Interviewer: The target is a globin from Novosphingobium: MEQPSPVPDTPYHRLGGAPVFEAIANRFYDLMDSDPAYAELRAMHAADLAPMRASLPKFLAGWAGGPRDWFEANPGRCMVSLHAPFTIEALTANQWADAMERAITDVAPEPAEIATSMREVLGRLARGMGR

The starting minibinder is: MTEAERLYRGHMRMLRSRLEFILLMQPKSASDEEIDRLFARALRDARADMGLSPEADALVEEYRRRAHEKARQ

Predicted complex (target, then binder):
């Protein structure tokens, strides 16, 4: 590489921004809602997932260095608003990590190396919660 | 452990995960300015989330230093 990349300097922008994060979040909840492997995790959520489908991509975007709309709308509520990754037990933490890893795989955002890094970091974050 | 301690640990774990992701995704060609801008933003965001924290400040600086080292390799 002979030139600085014109790509924005955050993981969020490098992965393709809002549409990619929306796709990942929706696939995650599709898996949680349909696959019995995630039954315990699903049981922790309300029957209507629409609010979670709206909030998760905004959380992930801010986490990845993108717009912080969710965090700005929820000042001083960081842990409560992130309760799914931080308050769940080992079983449901593992289910969350597994569904998220699978959702990232299914969406296949580019570049693939960055998608692999995202799976590793989010999987580790989720499985380490509550410890 | 108190609720306050649990919340603080969660903020620190979240911060570390963001810093890890930034470092892992860093292109080999990243300039010093680009690196410093990313970590200055990470620090500002951490302070917005958890207030002033010497431990968080130190963690951001640790990852910033590692990012500069990576860019030079």
């Amino acid at each position: 590489m002979e030139q600085p990349s014109p790509v924005p300097d955050t993981p969020y922008h490098r992965l393709g921004g809002a549409p990619v994060f929306e796709a990942i979040a929706n696939r995650f909840y599709d898996l949680m809602d349909s696959d019995p492997a995630y039954a315990e995790l699903r049981a922790m959520h309300a029957a209507d997932l629409a609010p979670m489908r709206a909030s998760l991509p905004k959380f992930l975007a801010g986490w990845a260095g993108g717009p912080r709309d969710w965090f700005e709308a929820n000042p001083g509520r960081c842990m409560v608003s992130l309760h799914a990754p931080f308050t769940i037990e080992a079983l449901t933490a593992n289910q969350w990590a597994d569904a998220m890893e699978r959702a990232i795989t299914d969406v296949a955002p580019e570049p693939a190396e960055i998608a692999t890094s995202m799976r590793e970091v989010l999987g580790r974050l989720a499985r380490g919660m509550g410890r | 452990m108190t609720e306050a301690e649990r919340l603080y640990r969660g903020h620190m774990r979240m911060l570390r995960s963001r810093l890890e992701f930034i470092l892992l995704m860093q292109p080999k060609s990243a300039s010093d300015e680009e690196i410093d801008r990313l970590f200055a933003r990470a620090l500002r965001d951490a302070r917005a989330d958890m207030g002033l924290s010497p431990e968080a400040d130190a963690l951001v600086e640790e990852y910033r230093r590692r990012a500069h080292e990576k860019a030079r390799q």

All structures and binding outcomes here are predicted, not measured.

In the first round, what happens with binder Asp49 to Leu?

Designer: It ranks about the same, so Asp49 stays. This helix 2 position trades a salt bridge with target Arg68 for nonpolar contact with target Phe71, while binder Arg13 and Met14 lose some packing. The gains and losses may cancel.

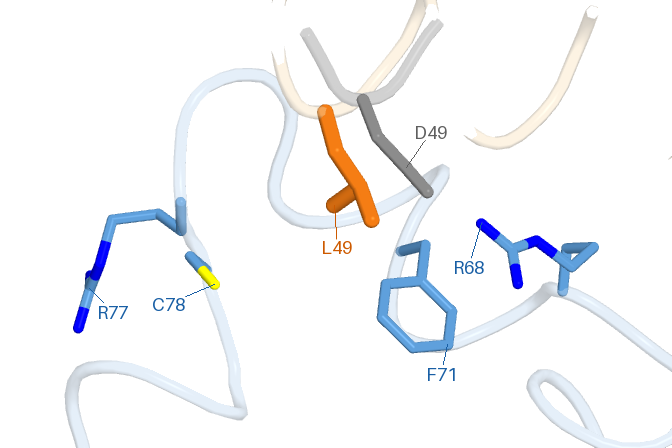
Binder Asp49 to Leu, with the old side chain gray, the new one orange, and target Arg68, Phe71, Arg77 and Cys78 blue. Each close-up shows one of several predicted models, with close polar atoms joined by dashes; the discussion ignores those that don't recur across predictions.

Interviewer: What about binder Arg6 to Gln, in helix 1?

Designer: Predicted affinity holds level, and Arg6 remains. Neither side chain keeps a steady hold on the target, though binder Leu7 gains contact with target Cys78.

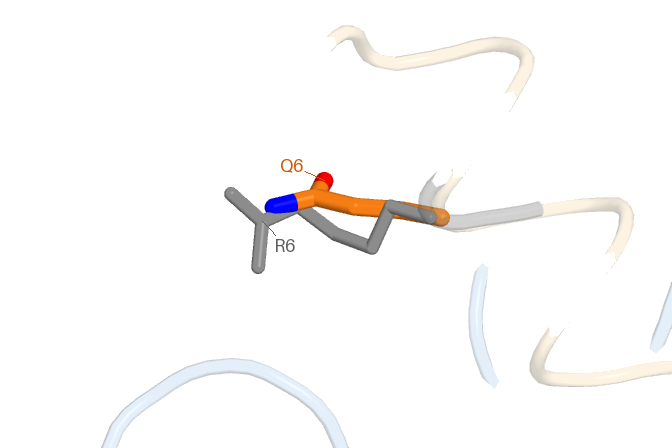
Binder Arg6 to Gln, with no target residue near enough to draw.

Interviewer: And binder Leu38 to Ile, in helix 2?

Designer: That ranks lower and is dropped. Leucine rests against target Asp9 and Thr10, whereas isoleucine makes no lasting contact, and binder Ile22 also loses target Pro11. Branching closer to the backbone probably fits this loop less well.

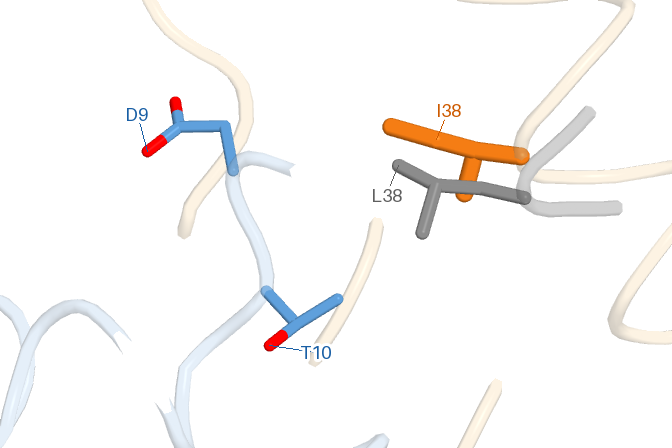
Binder Leu38 to Ile, with target Asp9 and Thr10.

Interviewer: How does binder Met14 to Leu fare?

Designer: It comes out ahead in the prediction and becomes the current lead. This helix 1 position keeps target Phe59 and Trp63 and exchanges target Leu125 for Phe71. The less flexible leucine may suit that aromatic cluster. Binder Leu7 also gains target Gly76 and Arg77, although binder Arg13 and Arg41 give up contacts.

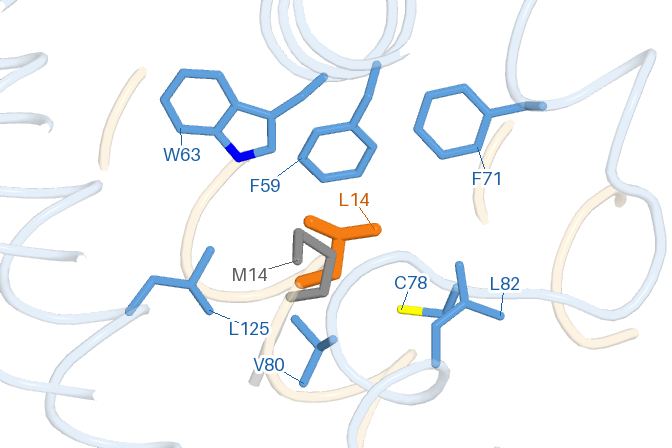
Binder Met14 to Leu, with target Phe59, Trp63, Phe71 and Leu125.

Interviewer: What does binder Leu38 to Ile do with Leu14 in place?

Designer: Predicted affinity falls again, so Leu38 stays. This time both side chains touch target Thr10, and the contacts alone don't explain the drop.

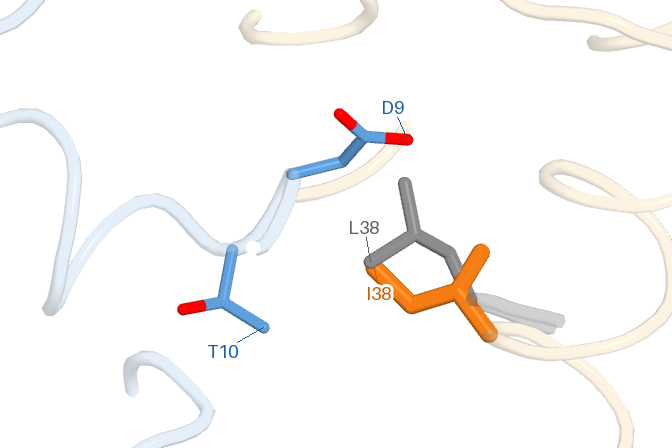
Binder Leu38 to Ile, beside target Asp9 and Thr10.

Interviewer: And binder Leu24 to Val, in helix 1?

Designer: The calculation disfavors it, and leucine is kept. Both lie against target Ser117, so no lost contact accounts for this. Valine's shorter reach or lower tendency to form helices could be responsible.

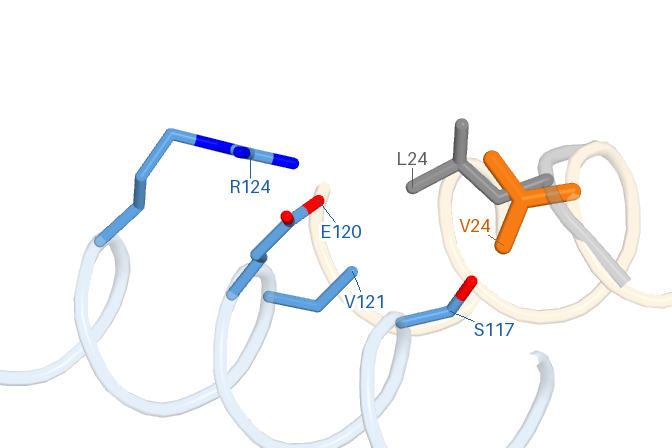
Binder Leu24 to Val, with target Ser117, Glu120, Val121 and Arg124.

Interviewer: What comes of binder Arg18 to Trp, on the same helix?

Designer: It roughly ties with the current lead and isn't adopted. Arginine touches target Trp63 and hydrogen bonds to its backbone, but sits near the similarly charged target Arg68. Tryptophan removes that repulsion and spreads over target Pro11, Trp63, Ala64 and Gly65. Losing the hydrogen bond, along with one from binder Met25 to target Arg14, may offset the added packing.

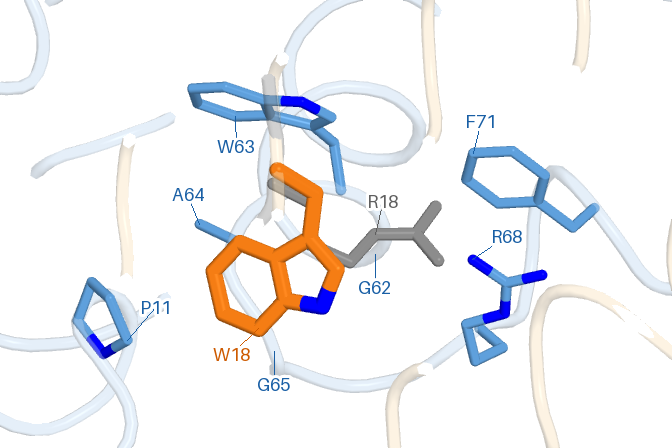
Binder Arg18 to Trp, with target Pro11, Trp63, Ala64, Gly65 and Arg68.

Interviewer: How about binder Gly10 to Ala?

Designer: The ranking hardly moves, so Gly10 remains in helix 1. Glycine only grazes target Cys78, Val80 and Ser81. Alanine's methyl group settles against that valine, but binder Leu7 loses target Gly76.

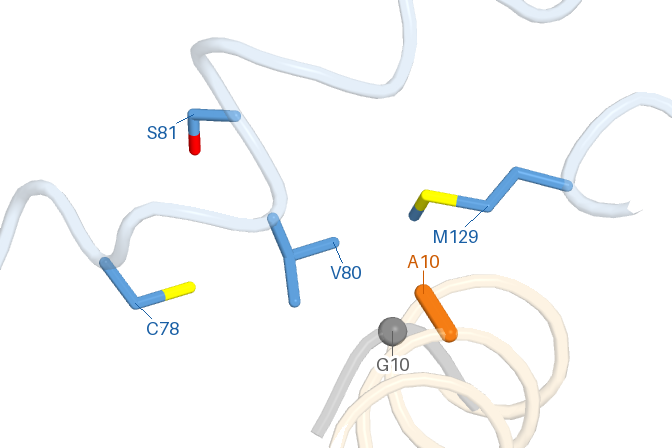
Binder Gly10 to Ala, with target Cys78, Val80 and Ser81.

Interviewer: What happens with binder Arg18 to Glu?

Designer: It is expected to be a weaker binder and is set aside. Glutamate still touches target Trp63 and forms a salt bridge with target Arg68, but loses the hydrogen bond to the target backbone. Tryptophan loses that bond too without ranking lower, so the contacts offer no clear explanation.

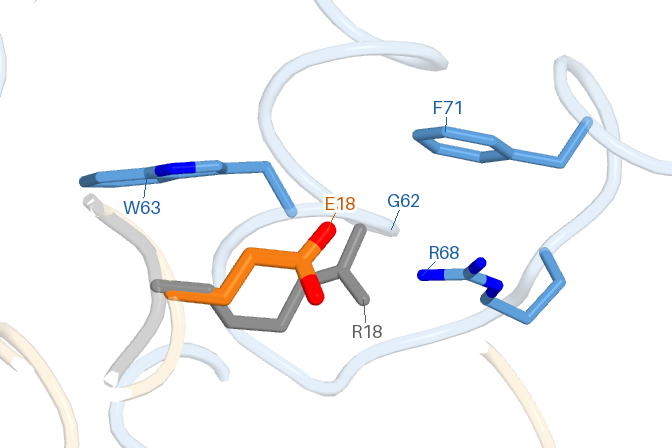
Binder Arg18 to Glu, with target Trp63 and Arg68.

Interviewer: And binder Arg13 to Pro?

Designer: It comes out behind in the prediction, so Arg13 stays. Proline removes a positive charge near target Arg131 and touches target Met129, but binder Leu7 and His11 lose contacts along the target loop from Gly76 to Cys78. Proline cannot donate a backbone hydrogen bond and probably distorts helix 1.

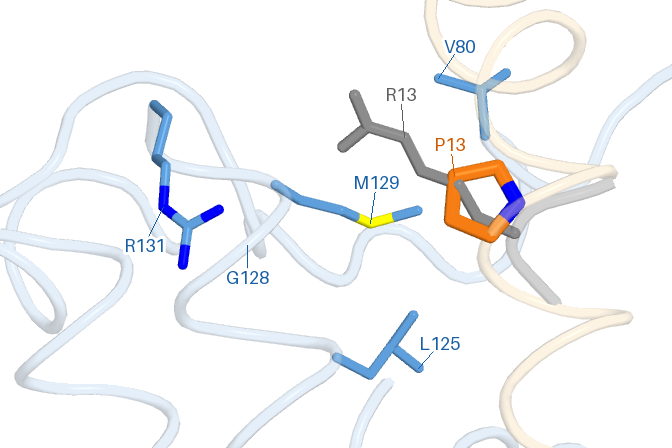
Binder Arg13 to Pro, with target Gly128, Met129 and Arg131.

Interviewer: Where does binder Arg6 to Leu land?

Designer: It ranks higher and joins Leu14 in the current lead. The contacts don't show why: arginine here touches target Ala84, leucine has no steady partner, and binder Leu14 loses target Trp63 and Phe71. Since glutamine makes no difference in the earlier round, removing the charge seems unlikely to be the whole reason.

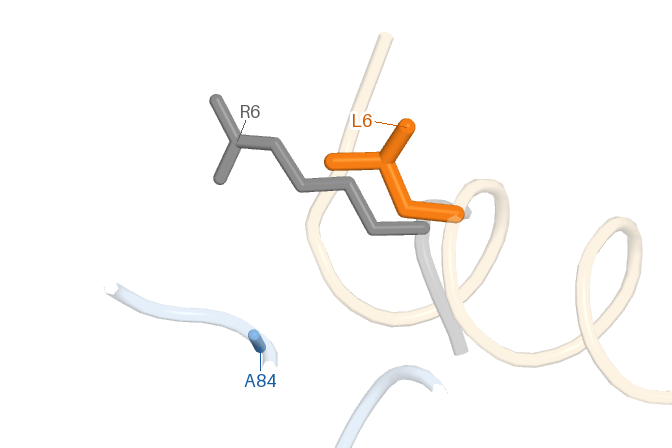
Binder Arg6 to Leu, with target Ala84.

Interviewer: What about binder Asp45 to Gly, in helix 2?

Designer: Predicted affinity falls sharply, and the mutation is dropped. Aspartate holds target Arg68 through a salt bridge, packing and a backbone hydrogen bond, while glycine scarcely reaches it. Binder Leu38 also loses target Asp9, and glycine may loosen the helix.

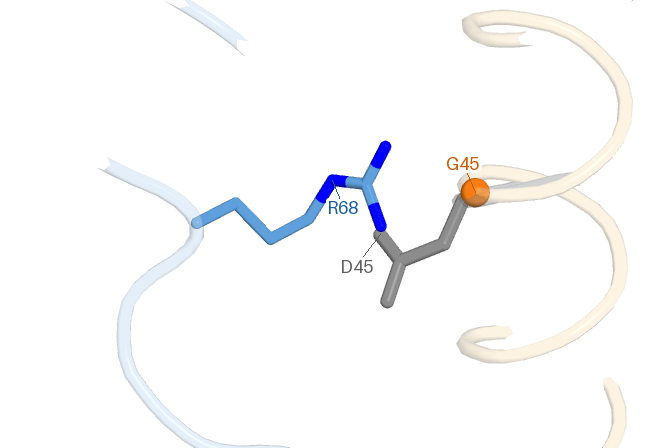
Binder Asp45 to Gly, with target Arg68.

Interviewer: And binder Asp45 to Leu?

Designer: That also ranks far lower, so Asp45 stays. Leucine still lies against target Arg68, but the salt bridge and hydrogen bond are gone. Because leucine supplies bulk and suits helices, the two rounds together suggest that aspartate's polar interactions are what matter.

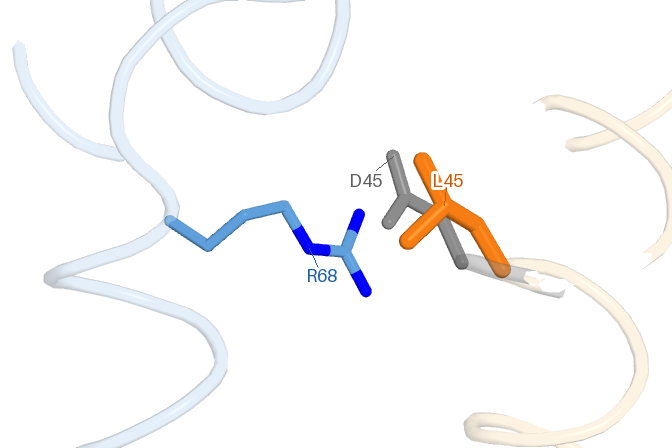
Binder Asp45 to Leu, with target Arg68.

Interviewer: How does binder Met25 to Ser do, at the end of helix 1?

Designer: The calculation favors it, and it enters the current lead. Serine keeps target Pro11 and Ile114, and a backbone hydrogen bond to target Arg14 replaces packing against that residue. Binder Leu14 regains target Trp63 and Phe71, and binder Phe21 adds target Ala64, though binder Ser17 loses packing with target Trp63. The smaller side chain may let the helix seat better.

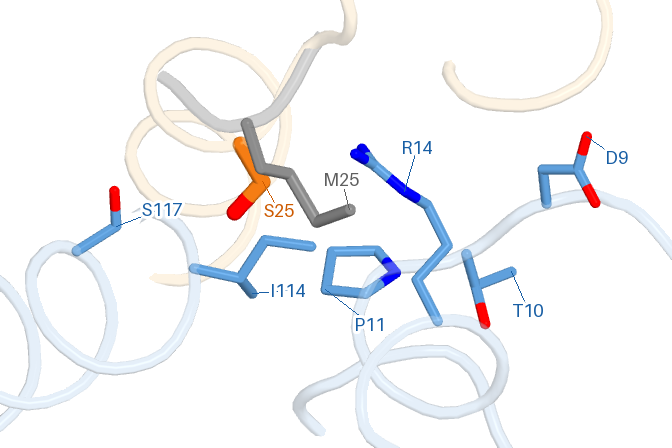
Binder Met25 to Ser, with target Pro11, Arg14 and Ile114.

Interviewer: What does binder Arg18 to Lys do?

Designer: Expected binding is about the same, and Arg18 is kept. Lysine likewise leans on target Trp63 and places a positive charge near target Arg68.

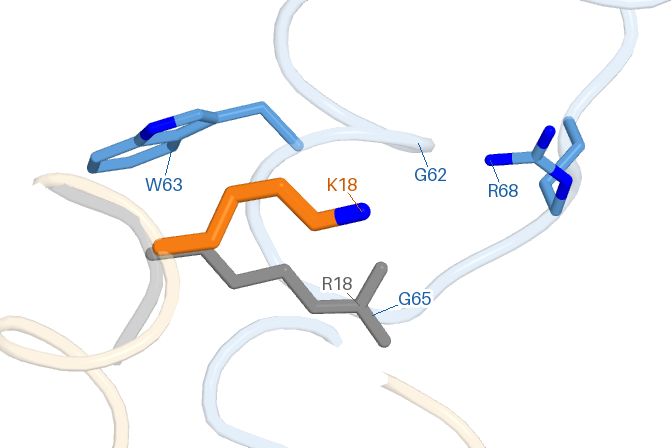
Binder Arg18 to Lys, with target Trp63 and Arg68.

Interviewer: And binder Gln26 to Met, in the loop after helix 1?

Designer: The calculation has no real preference, so Gln26 remains. Either side chain only brushes target Arg14, probably leaving little to gain or lose.

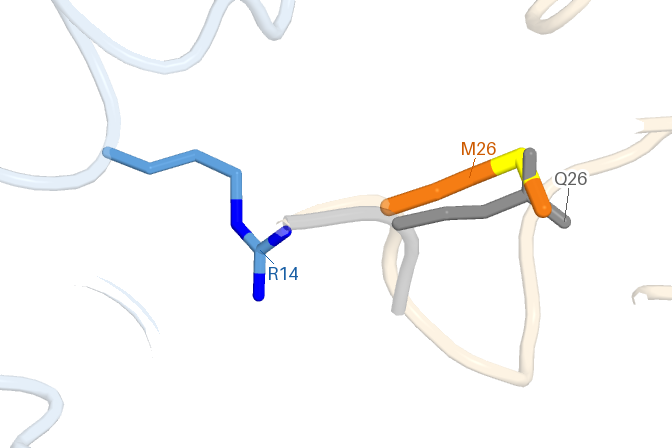
Binder Gln26 to Met, with target Arg14.

Interviewer: How about binder Glu34 to Gln, in helix 2?

Designer: It ranks alongside the current lead and isn't carried forward. Glutamine removes a negative charge near target Asp9 but hardly contacts it, and the tie suggests that the repulsion costs little.

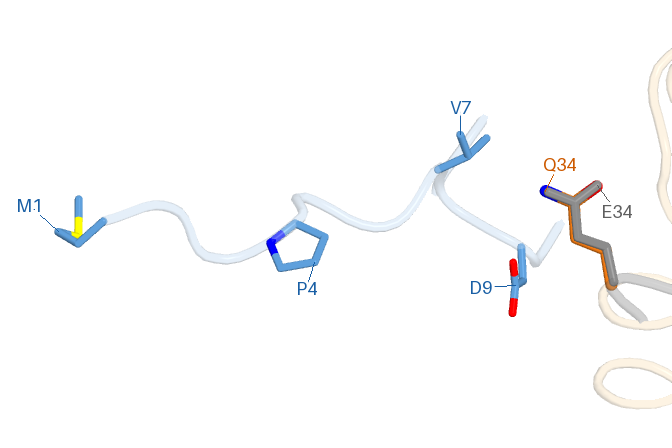
Binder Glu34 to Gln, with target Pro4, Val7 and Asp9.

Interviewer: What happens with binder Phe21 to Tyr, in helix 1?

Designer: Predicted affinity is essentially unchanged, so Phe21 stays. Both rings nestle among target Pro11, Trp63, Ala64, Ile114, Ser117, Met118 and Val121. Tyrosine adds a hydrogen bond to the backbone of target Ile114, but binder Leu14 loses target Trp63 and Phe71, perhaps cancelling this and other gains.

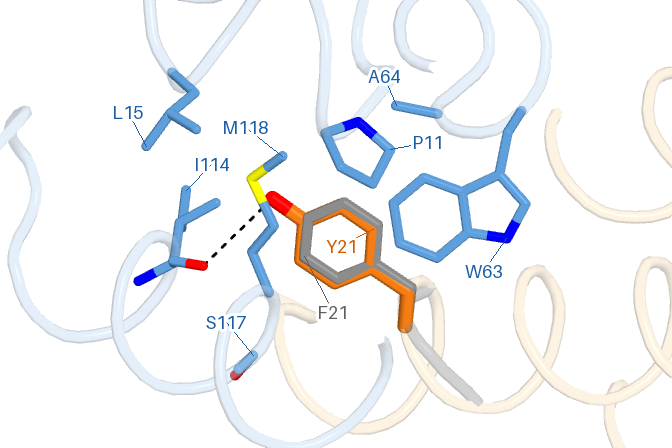
Binder Phe21 to Tyr, with target Pro11, Trp63, Ile114 and Met118.

Interviewer: Which design ranks highest overall?

Designer: The binder carrying Arg6 to Leu, Met14 to Leu and Met25 to Ser. It ranks far above the start, and its interface is predicted with confidence. Its sequence is: MTEAELLYRGHMRLLRSRLEFILLSQPKSASDEEIDRLFARALRDARADMGLSPEADALVEEYRRRAHEKARQ

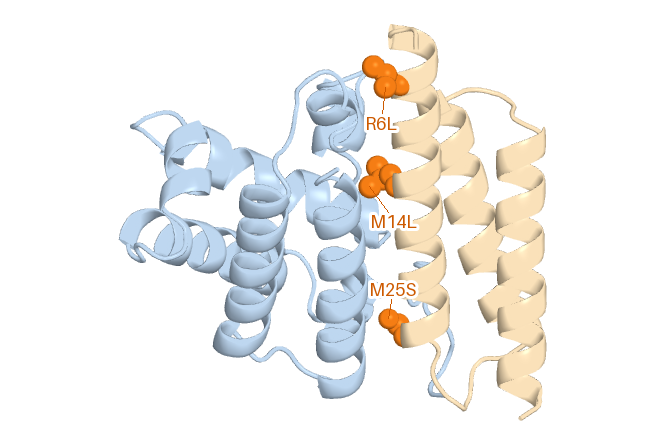
The whole final complex, with the target pale blue, the binder pale orange and side chains that differ from the start as orange spheres.

Interviewer: What does this target want from a binder?

Designer: On binder helix 1, the predictions favor leucine at 14 against target Phe59, Trp63 and Phe71, and accept phenylalanine or tyrosine at 21, in the pocket around target Pro11 and Met118. They prefer a small serine to methionine at 25 and, for unclear reasons, leucine at 6. In the model, binder Ser17 also hydrogen bonds to target Trp63, and binder Glu20 pairs with target Arg124, though neither is varied here.

On binder helix 2, the predictions strongly favor aspartate at 45, facing target Arg68, while the salt bridge from binder Asp49 appears replaceable. They disfavor glycine or leucine at binder position 45, proline at 13, glutamate at 18, and exchanging leucine for the beta-branched valine at 24 or isoleucine at 38. Overall, they favor well-fitted nonpolar side chains around target Trp63, with an aspartate anchored on target Arg68.